# Substitutions in a minibinder against glycine cleavage system H protein

The target is glycine cleavage system H protein from Spirochaetota: MGSLHFSRDHAWVRIEGSRAVVGISEFARSELGEVSYVELPPAGRRVARGEVVCSIDSLKSASDIYAPLSGTVAEANSRLAGEAGCALVNDDPQGEGWLFALDLEDPSELGELLDPEGYRRYLEEG

The starting minibinder is: SLRYKLSREDFERLRSGGRGRVQLEADPSRVYPRARLRRRKGKLYLYVPISGTFWTKYRVIAIEPADDPDYVLVEVEDLQ

A model of the two together, with the target as the first chain:
């Protein structure tokens, strides 16, 4: 489970044991342009797969972030606080720019996500 | 600047934090469901859906009544 998984809503997931780290794909970051605001979820919030967890704004666009998997928010990336923190999302959206981590409720939901090749193919269709 | 026309009912939904339909005044065939009105860092923005999970974000510069009192006009600028 070293590679990223992707939702069709452009979230990536990195599995770390029973925990999933979540962020936006490079495609989503590119579509938004330069991110200027991130609304992060509070720790302890339960979310269902497909539920809106938080949102991201850029100068001219915005995106909702849908939970790629069901679980409870374990933490949000505290380094993203304030406008200066958005640089992490802009510069490294699939690494240091992660948004939040989930304690997974149902790990079998991973089967609904795309691997990198599947996601690349999905983007090409659209 | 651009102007979006909303029924007063849709405008009240947006003001309350919900979603509503907006129509581009310049092209009435362009109607966008699930638009949002949100304040960010002290400024008011109209979010008009594009596709999937993405919205175009416009800064609101004026809200005024339309000629028809059942409608409201929201004037926005494109923040490039």
């Amino acid at each position: 489970m070293g590679s990223l998984h992707f939702s069709r809503d452009h979230a990536w997931v990195r599995i770390e044991g029973s925990r999933a780290v979540v962020g936006i794909s490079e495609f989503a970051r590119s579509e938004l342009g330069e991110v200027s605001y991130v609304e992060l979820p509070p720790a302890g919030r339960r979310v269902a797969r497909g539920e809106v967890v938080c949102s991201i704004d850029s100068l001219k666009s915005a995106s909702d972030i849908y939970a790629p998997l069901s679980g409870t928010v374990a933490e949000a990336n505290s380094r993203l606080a304030g406008e200066a923190g958005c640089a992490l999302v802009n510069d490294d959206p699939q690494g240091e720019g992660w948004l939040f981590a989930l304690d997974l409720e149902d790990p079998s939901e991973l089967g609904e996500l795309l691997d990198p090749e599947g996601y690349r193919r999905y983007l090409e269709e659209g | 600047s651009l102007r979006y026309k909303l029924s007063r009912e849709d405008f009240e939904r947006l003001r309350s934090g919900g979603r509503g339909r907006v129509q581009l005044e310049a092209d009435p065939s362009r109607v966008y469901p699930r638009a949002r009105l949100r304040r960010r860092k002290g400024k008011l923005y109209l979010y008009v859906p594009i596709s999937g999970t993405f919205w175009t974000k416009y800064r609101v510069i004026a809200i005024e009544p339309a000629d028809d009192p059942d409608y409201v006009l929201v004037e926005v600028e494109d923040l490039q």

All structures and outcomes here are computed predictions, not measurements.

## L79F

When L79F is introduced into the starting design, our first template, predicted binding is essentially unchanged. Binder L79 lies in a loop and only grazes target L59 and K60, and the phenylalanine grazes K60 alone. The larger side chain seems to find little to bury here, and the template keeps its leucine.

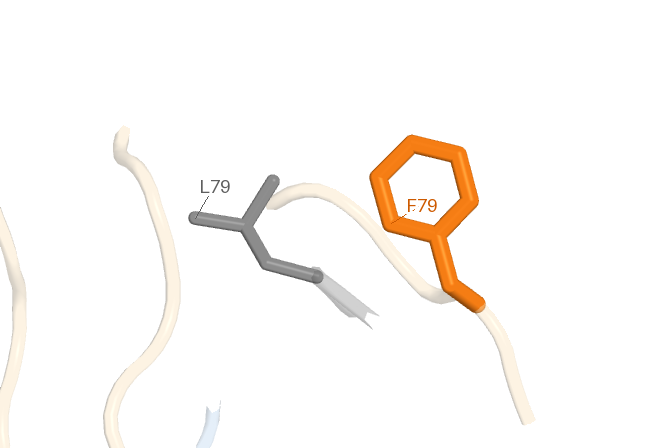
L79F with the old binder laid onto the new pose, the old side chain gray and the new one orange; target residues, blue elsewhere, are too distant to be drawn. These views use one predicted model apiece and draw its polar contacts as dashes; only those that persist from model to model count as bonds in the text.

## F54H

The F54H variant is predicted to be about neutral for affinity. On binder strand 6, F54 sits against target H10, A28, E31, L32 and S63. Histidine trades that packing for a hydrogen bond to S63. Binder T53 and W55 lose backbone hydrogen bonds to target S63 and S61, while binder K41 gains a bond to the target S36 backbone. The new polar contacts may offset the losses. F54 stays.

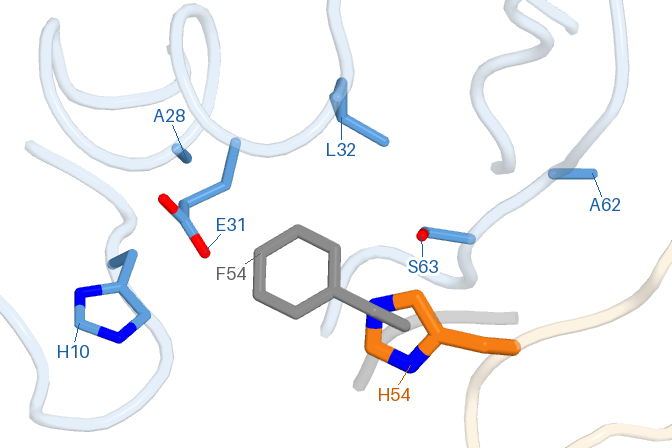
F54H with target H10, A28, E31, L32, A62 and S63.

## R40Y

Consider R40Y: relative to the template, modelled affinity is neither raised nor lowered. R40, on binder strand 4, rests on target Y37, forms salt bridges with E39 and D57, and hydrogen-bonds to S55. Tyrosine merely brushes target S36, but other binder arginines rearrange, perhaps in compensation. R34 pairs with target D64, R36 leaves D64 for target S55, and R38 settles against target Y37. The template is unchanged.

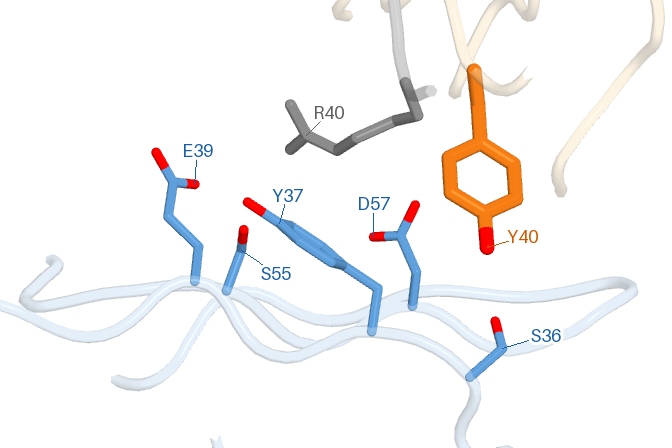
R40Y with target S36, Y37, E39, S55 and D57.

## Y47R

The prediction for Y47R is reduced affinity. Y47, on binder strand 5, hydrogen-bonds to target D57 and lies against both D57 and A62. An arginine could in principle pair with the aspartate, but this variant cannot be placed reliably on the target, so its contacts are unknown. The flat, rigid ring may be what is missed, and Y47 is retained.

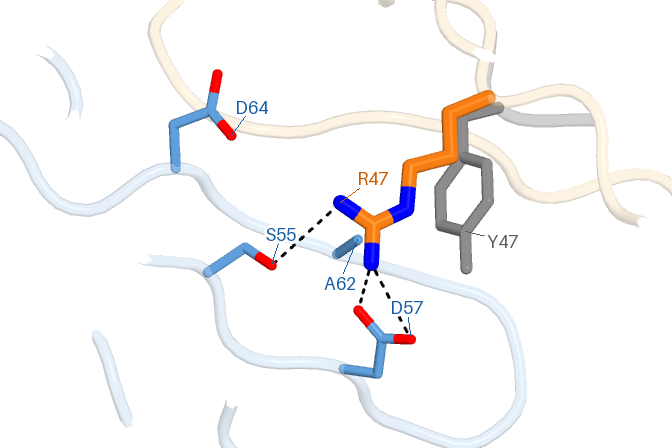
Y47R with target S55, D57, A62 and D64.

## G52R+K57R

There is reason to expect that G52R+K57R makes binding much stronger. Binder G52, in a loop, has no persistent contact, whereas R52 lies against target D9 and Y66, forms a salt bridge with D9 and makes a backbone hydrogen bond to Y66.

On binder strand 6, R57 preserves what the lysine does: a salt bridge with target D57, packing against D57 and S61, and hydrogen bonds to the backbone of S58 and K60. It adds a bond to the target L59 backbone, in keeping with arginine's extra donors. Either substitution could account for the gain, since neither is tested alone. The double variant becomes the template.

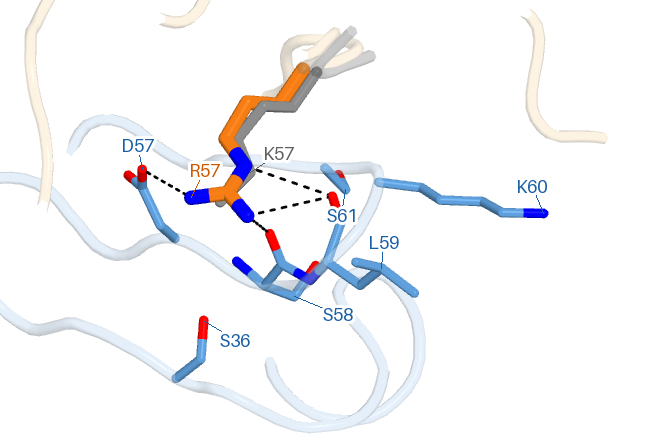
K57R with target S36, D57, S58, L59, K60 and S61.

## R40Y on the G52R+K57R template

Once R40Y is introduced into this template, the design is predicted to bind much more weakly. Binder position 40 again gives up target Y37, E39, S55 and D57, and the tyrosine rests on S36. Binder R34 and R38 pick up salt bridges to target D64 and D57, but that D57 loses its hydrogen bond from binder Y47 and its salt bridge with binder R57. This wider disruption may explain why a previously neutral substitution is now costly. R40 stays.

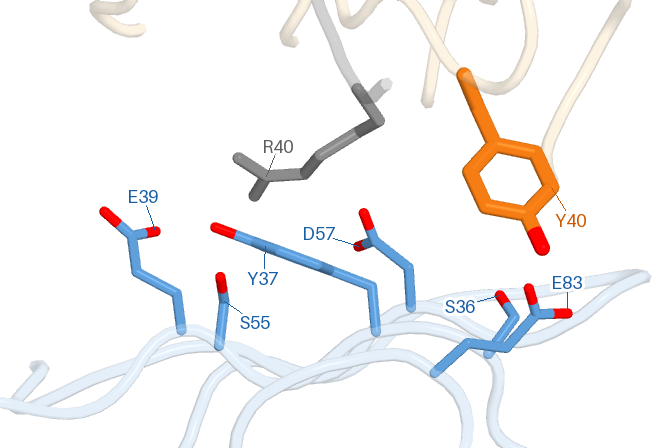
R40Y with target S36, Y37, E39, S55, D57 and E83.

## F54Y

With F54Y in the template, predicted binding is greatly weakened. The tyrosine still meets target L32 and S63 but loses H10, A28 and E31. Binder R52 no longer lies against target D9, and binder W55 loses its backbone bond to target S61, although binder T53 gains packing with target Y66. The added hydroxyl probably fits poorly where the phenyl ring sits, and the substitution is not kept.

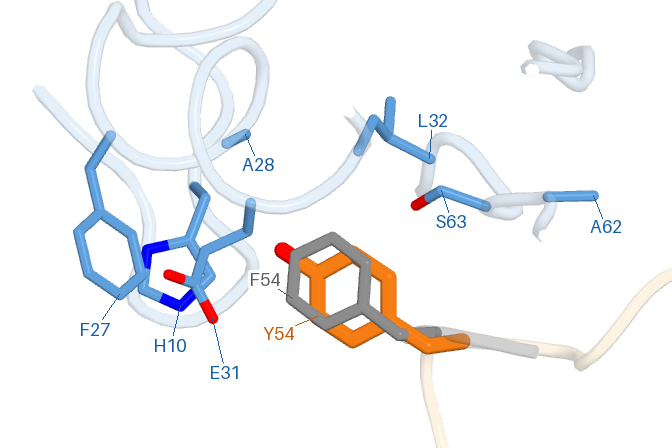
F54Y with target H10, F27, A28, E31, L32, A62 and S63.

## R40N

In the modelled complex, R40N is an affinity-reducing change. Asparagine only just reaches target D57, leaving Y37, E39 and S55 behind, and binder R57 also stops packing against D57. Polarity alone appears insufficient in a side chain that lacks arginine's length and charge. The template keeps R40.

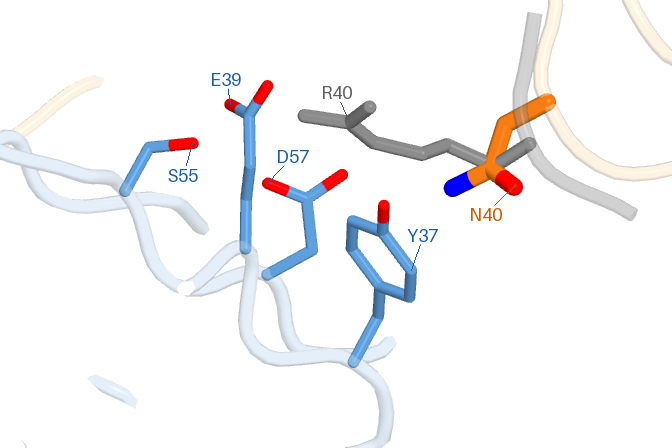
R40N with target Y37, E39, S55 and D57.

## F54I

Take F54I next: computed affinity falls far below the template's. Isoleucine keeps only target S63 from the phenylalanine's site, and binder R52, T53 and W55 change contacts just as they do with tyrosine. Hydrophobicity is apparently not enough, as a short, β-branched side chain may be unable to reach the target helix bearing A28, E31 and L32. F54 remains.

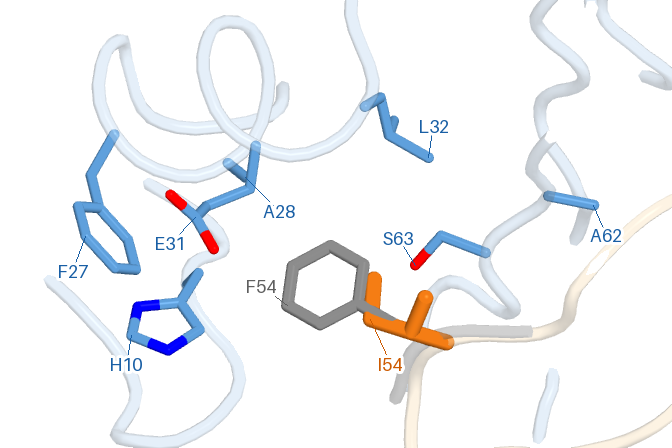
F54I with target H10, F27, A28, E31, L32, A62 and S63.

## R40M

For R40M, the prediction is lower affinity. Methionine mimics the aliphatic stem of arginine and preserves the contact with target Y37, but cannot supply the salt bridges to E39 and D57 and loses the bond to S55. Packing between binder R57 and target D57 also goes. This suggests that the charged tip matters in this template, which keeps R40.

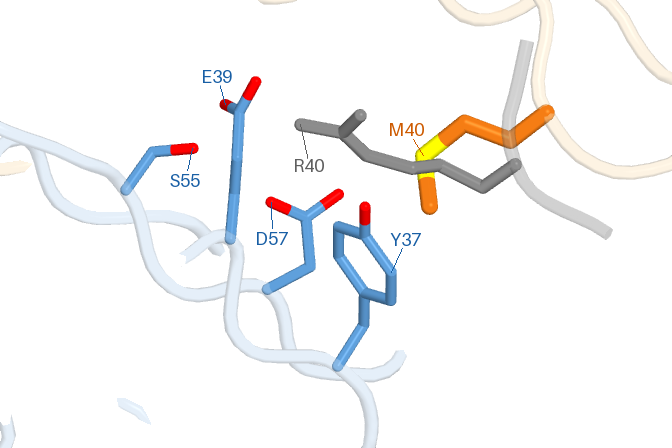
R40M with target Y37, E39, S55 and D57.

## R36Y

R36Y is expected to make binding stronger. On binder strand 4, R36 forms a salt bridge with target D64, while the tyrosine makes only glancing contact with target S55, A62 and D64. The contacts do not explain the gain, though they show that a modelled salt bridge can be dispensable. Y36 joins R52 and R57 in the template.

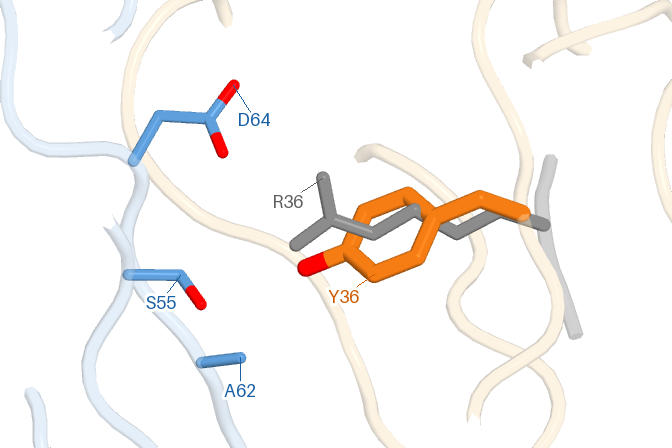
R36Y with target S55, A62 and D64.

## R34W

Once R34W is introduced, the design becomes a weaker binder in the prediction. Binder R34, in a loop, just skims target Y66, and the tryptophan finds no lasting partner. Binder R57 also loses its packing against target L59. With so little direct contact the cause is unclear, and it may be indirect. R34 is retained.

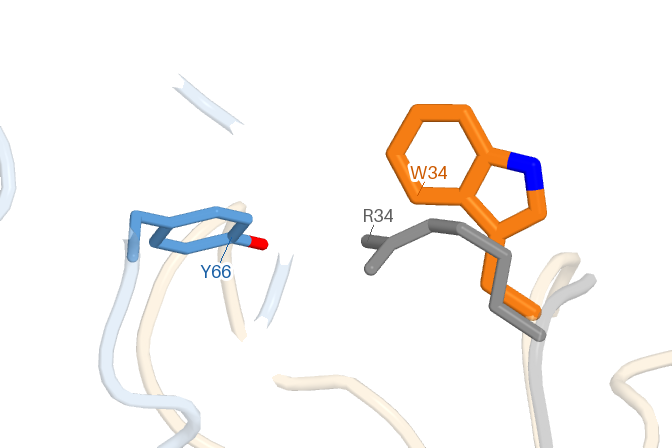
R34W with target Y66.

## R57I

When R57I enters the template, modelled binding is weakened. Isoleucine keeps the main-chain bond with target K60 and lies against K60, S61 and A62. Lacking charge and side-chain donors, it forfeits the salt bridge to target D57 and the bonds to the S58 and L59 backbone, a likely source of the loss. Binder R38 pairs with target D57, but binder R40 lets go of target Y37 and S55. R57 stays.

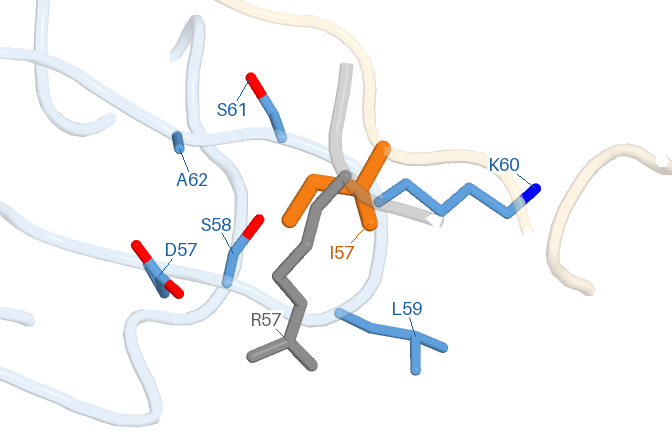
R57I with target D57, S58, L59, K60, S61 and A62.

## R40V+T53Y

The R40V+T53Y variant is predicted to reduce affinity sharply. In the template, binder R40 engages target Y37, S55 and D57, while binder loop residue T53 hydrogen-bonds to target D9 and, through its backbone, to S63 and D64. The variant has no trustworthy placement from which to read new contacts. Losing R40 is a plausible cost, but it cannot be separated from the effect of T53Y. Neither is carried forward.

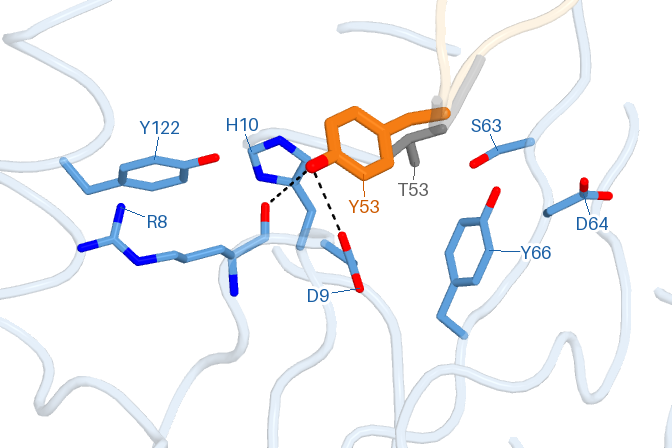
T53Y with target R8, D9, H10, S63, D64, Y66 and Y122.

## Y47I

Consider Y47I: predicted affinity is far lower than the template's. Isoleucine has neither the hydroxyl nor the ring with which binder Y47 can engage target D57 and A62. As with arginine here, the binding geometry is too uncertain to interpret. Both results suggest that tyrosine helps seat the binder, without telling us whether ring or hydroxyl matters more. Y47 remains.

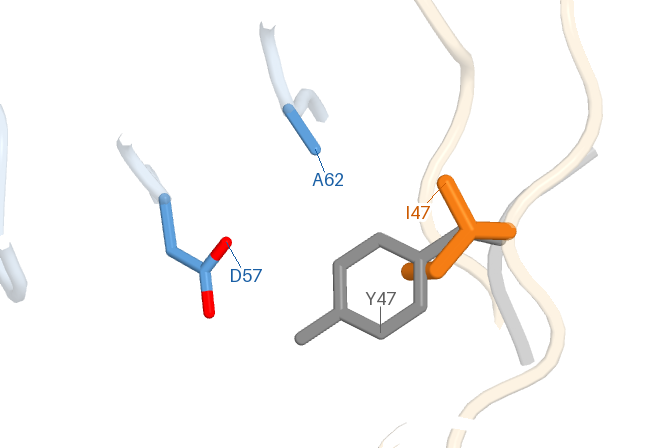
Y47I with target D57 and A62.

## W55F

The computed verdict on W55F is enhanced affinity. On binder strand 6, both residues make backbone hydrogen bonds to target S61 and A62 and rest against D64. Phenylalanine adds packing against A62, although binder T53 loses its backbone bond to target S63. The smaller ring may settle more closely over this target strand. F55 enters the template.

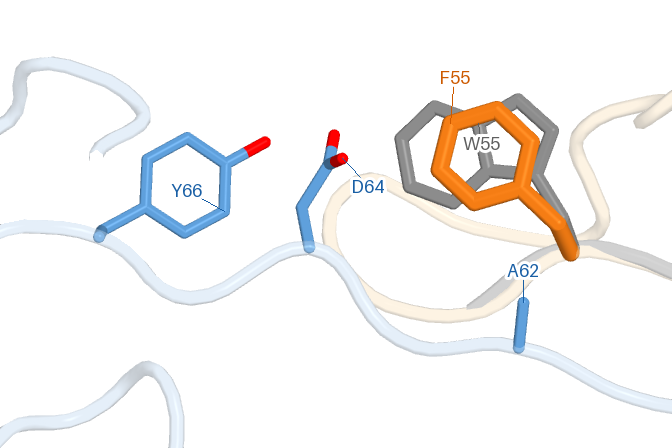
W55F with target A62, D64 and Y66.

## R57Y

We can expect R57Y to make binding much weaker. Tyrosine keeps the bond to the target S58 backbone and the packing against S61, but loses the contacts with target D57, L59 and K60. Binder R38 moves in on target E39, S55 and D57, while binder R40, K41 and L79 lose contacts with target S55, S36 and K60, respectively. A rigid, neutral ring seems unable to serve both the aspartate and the adjoining loop, and R57 is kept.

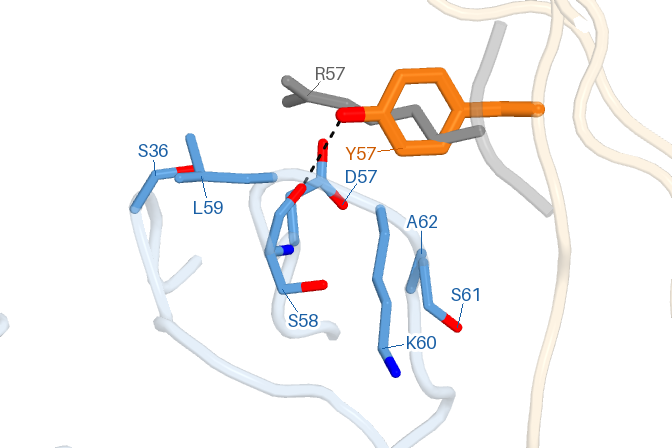
R57Y with target S36, D57, S58, L59, K60, S61 and A62.

## The final design and what this target wants

The best design of the series carries R36Y+G52R+W55F+K57R. It has a confidently modelled interface and is predicted to bind far better than the start.

Its sequence is: SLRYKLSREDFERLRSGGRGRVQLEADPSRVYPRAYLRRRKGKLYLYVPISRTFFTRYRVIAIEPADDPDYVLVEVEDLQ

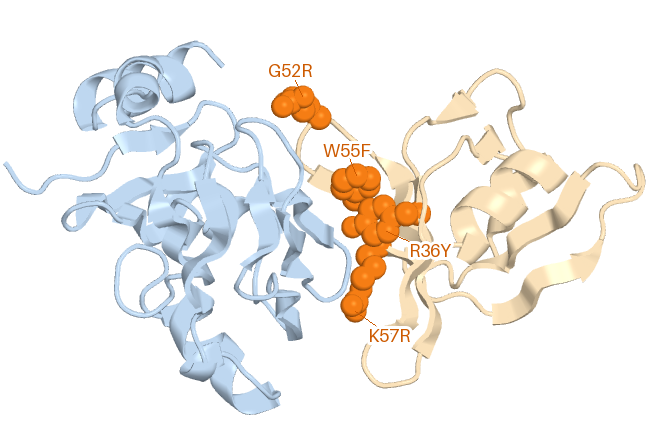
The final complex, with the target pale blue, the binder pale orange and the side chains that differ from the start as orange spheres.

The predictions favor a binder whose residues 53, 55 and 57 pair backbone to backbone with target D64, A62 and K60. Along this stretch they prefer phenylalanine at binder 54, against target H10, A28, E31, L32 and S63. Tyrosine and isoleucine there are very costly, while histidine is tolerated in the starting design. At binder 55, phenylalanine is preferred to tryptophan.

Around target D57, they favor arginine at binder 40 and 57 and tyrosine at binder 47. Avoid isoleucine or tyrosine at 57, and arginine or isoleucine at 47. Uncharged replacements at 40 all fare worse once R52 and R57 are present, so tolerance in one template need not transfer to another. Arginine at binder 52 extends the interface to target D9 and Y66, though its benefit is seen only together with K57R.

Positive charge is not favored everywhere: tyrosine outperforms arginine at binder 36, and binder R19 still supplies a salt bridge to target D64 in the final design. At the margins, added aromatic bulk brings no predicted gain at binder 79 and a loss at binder 34.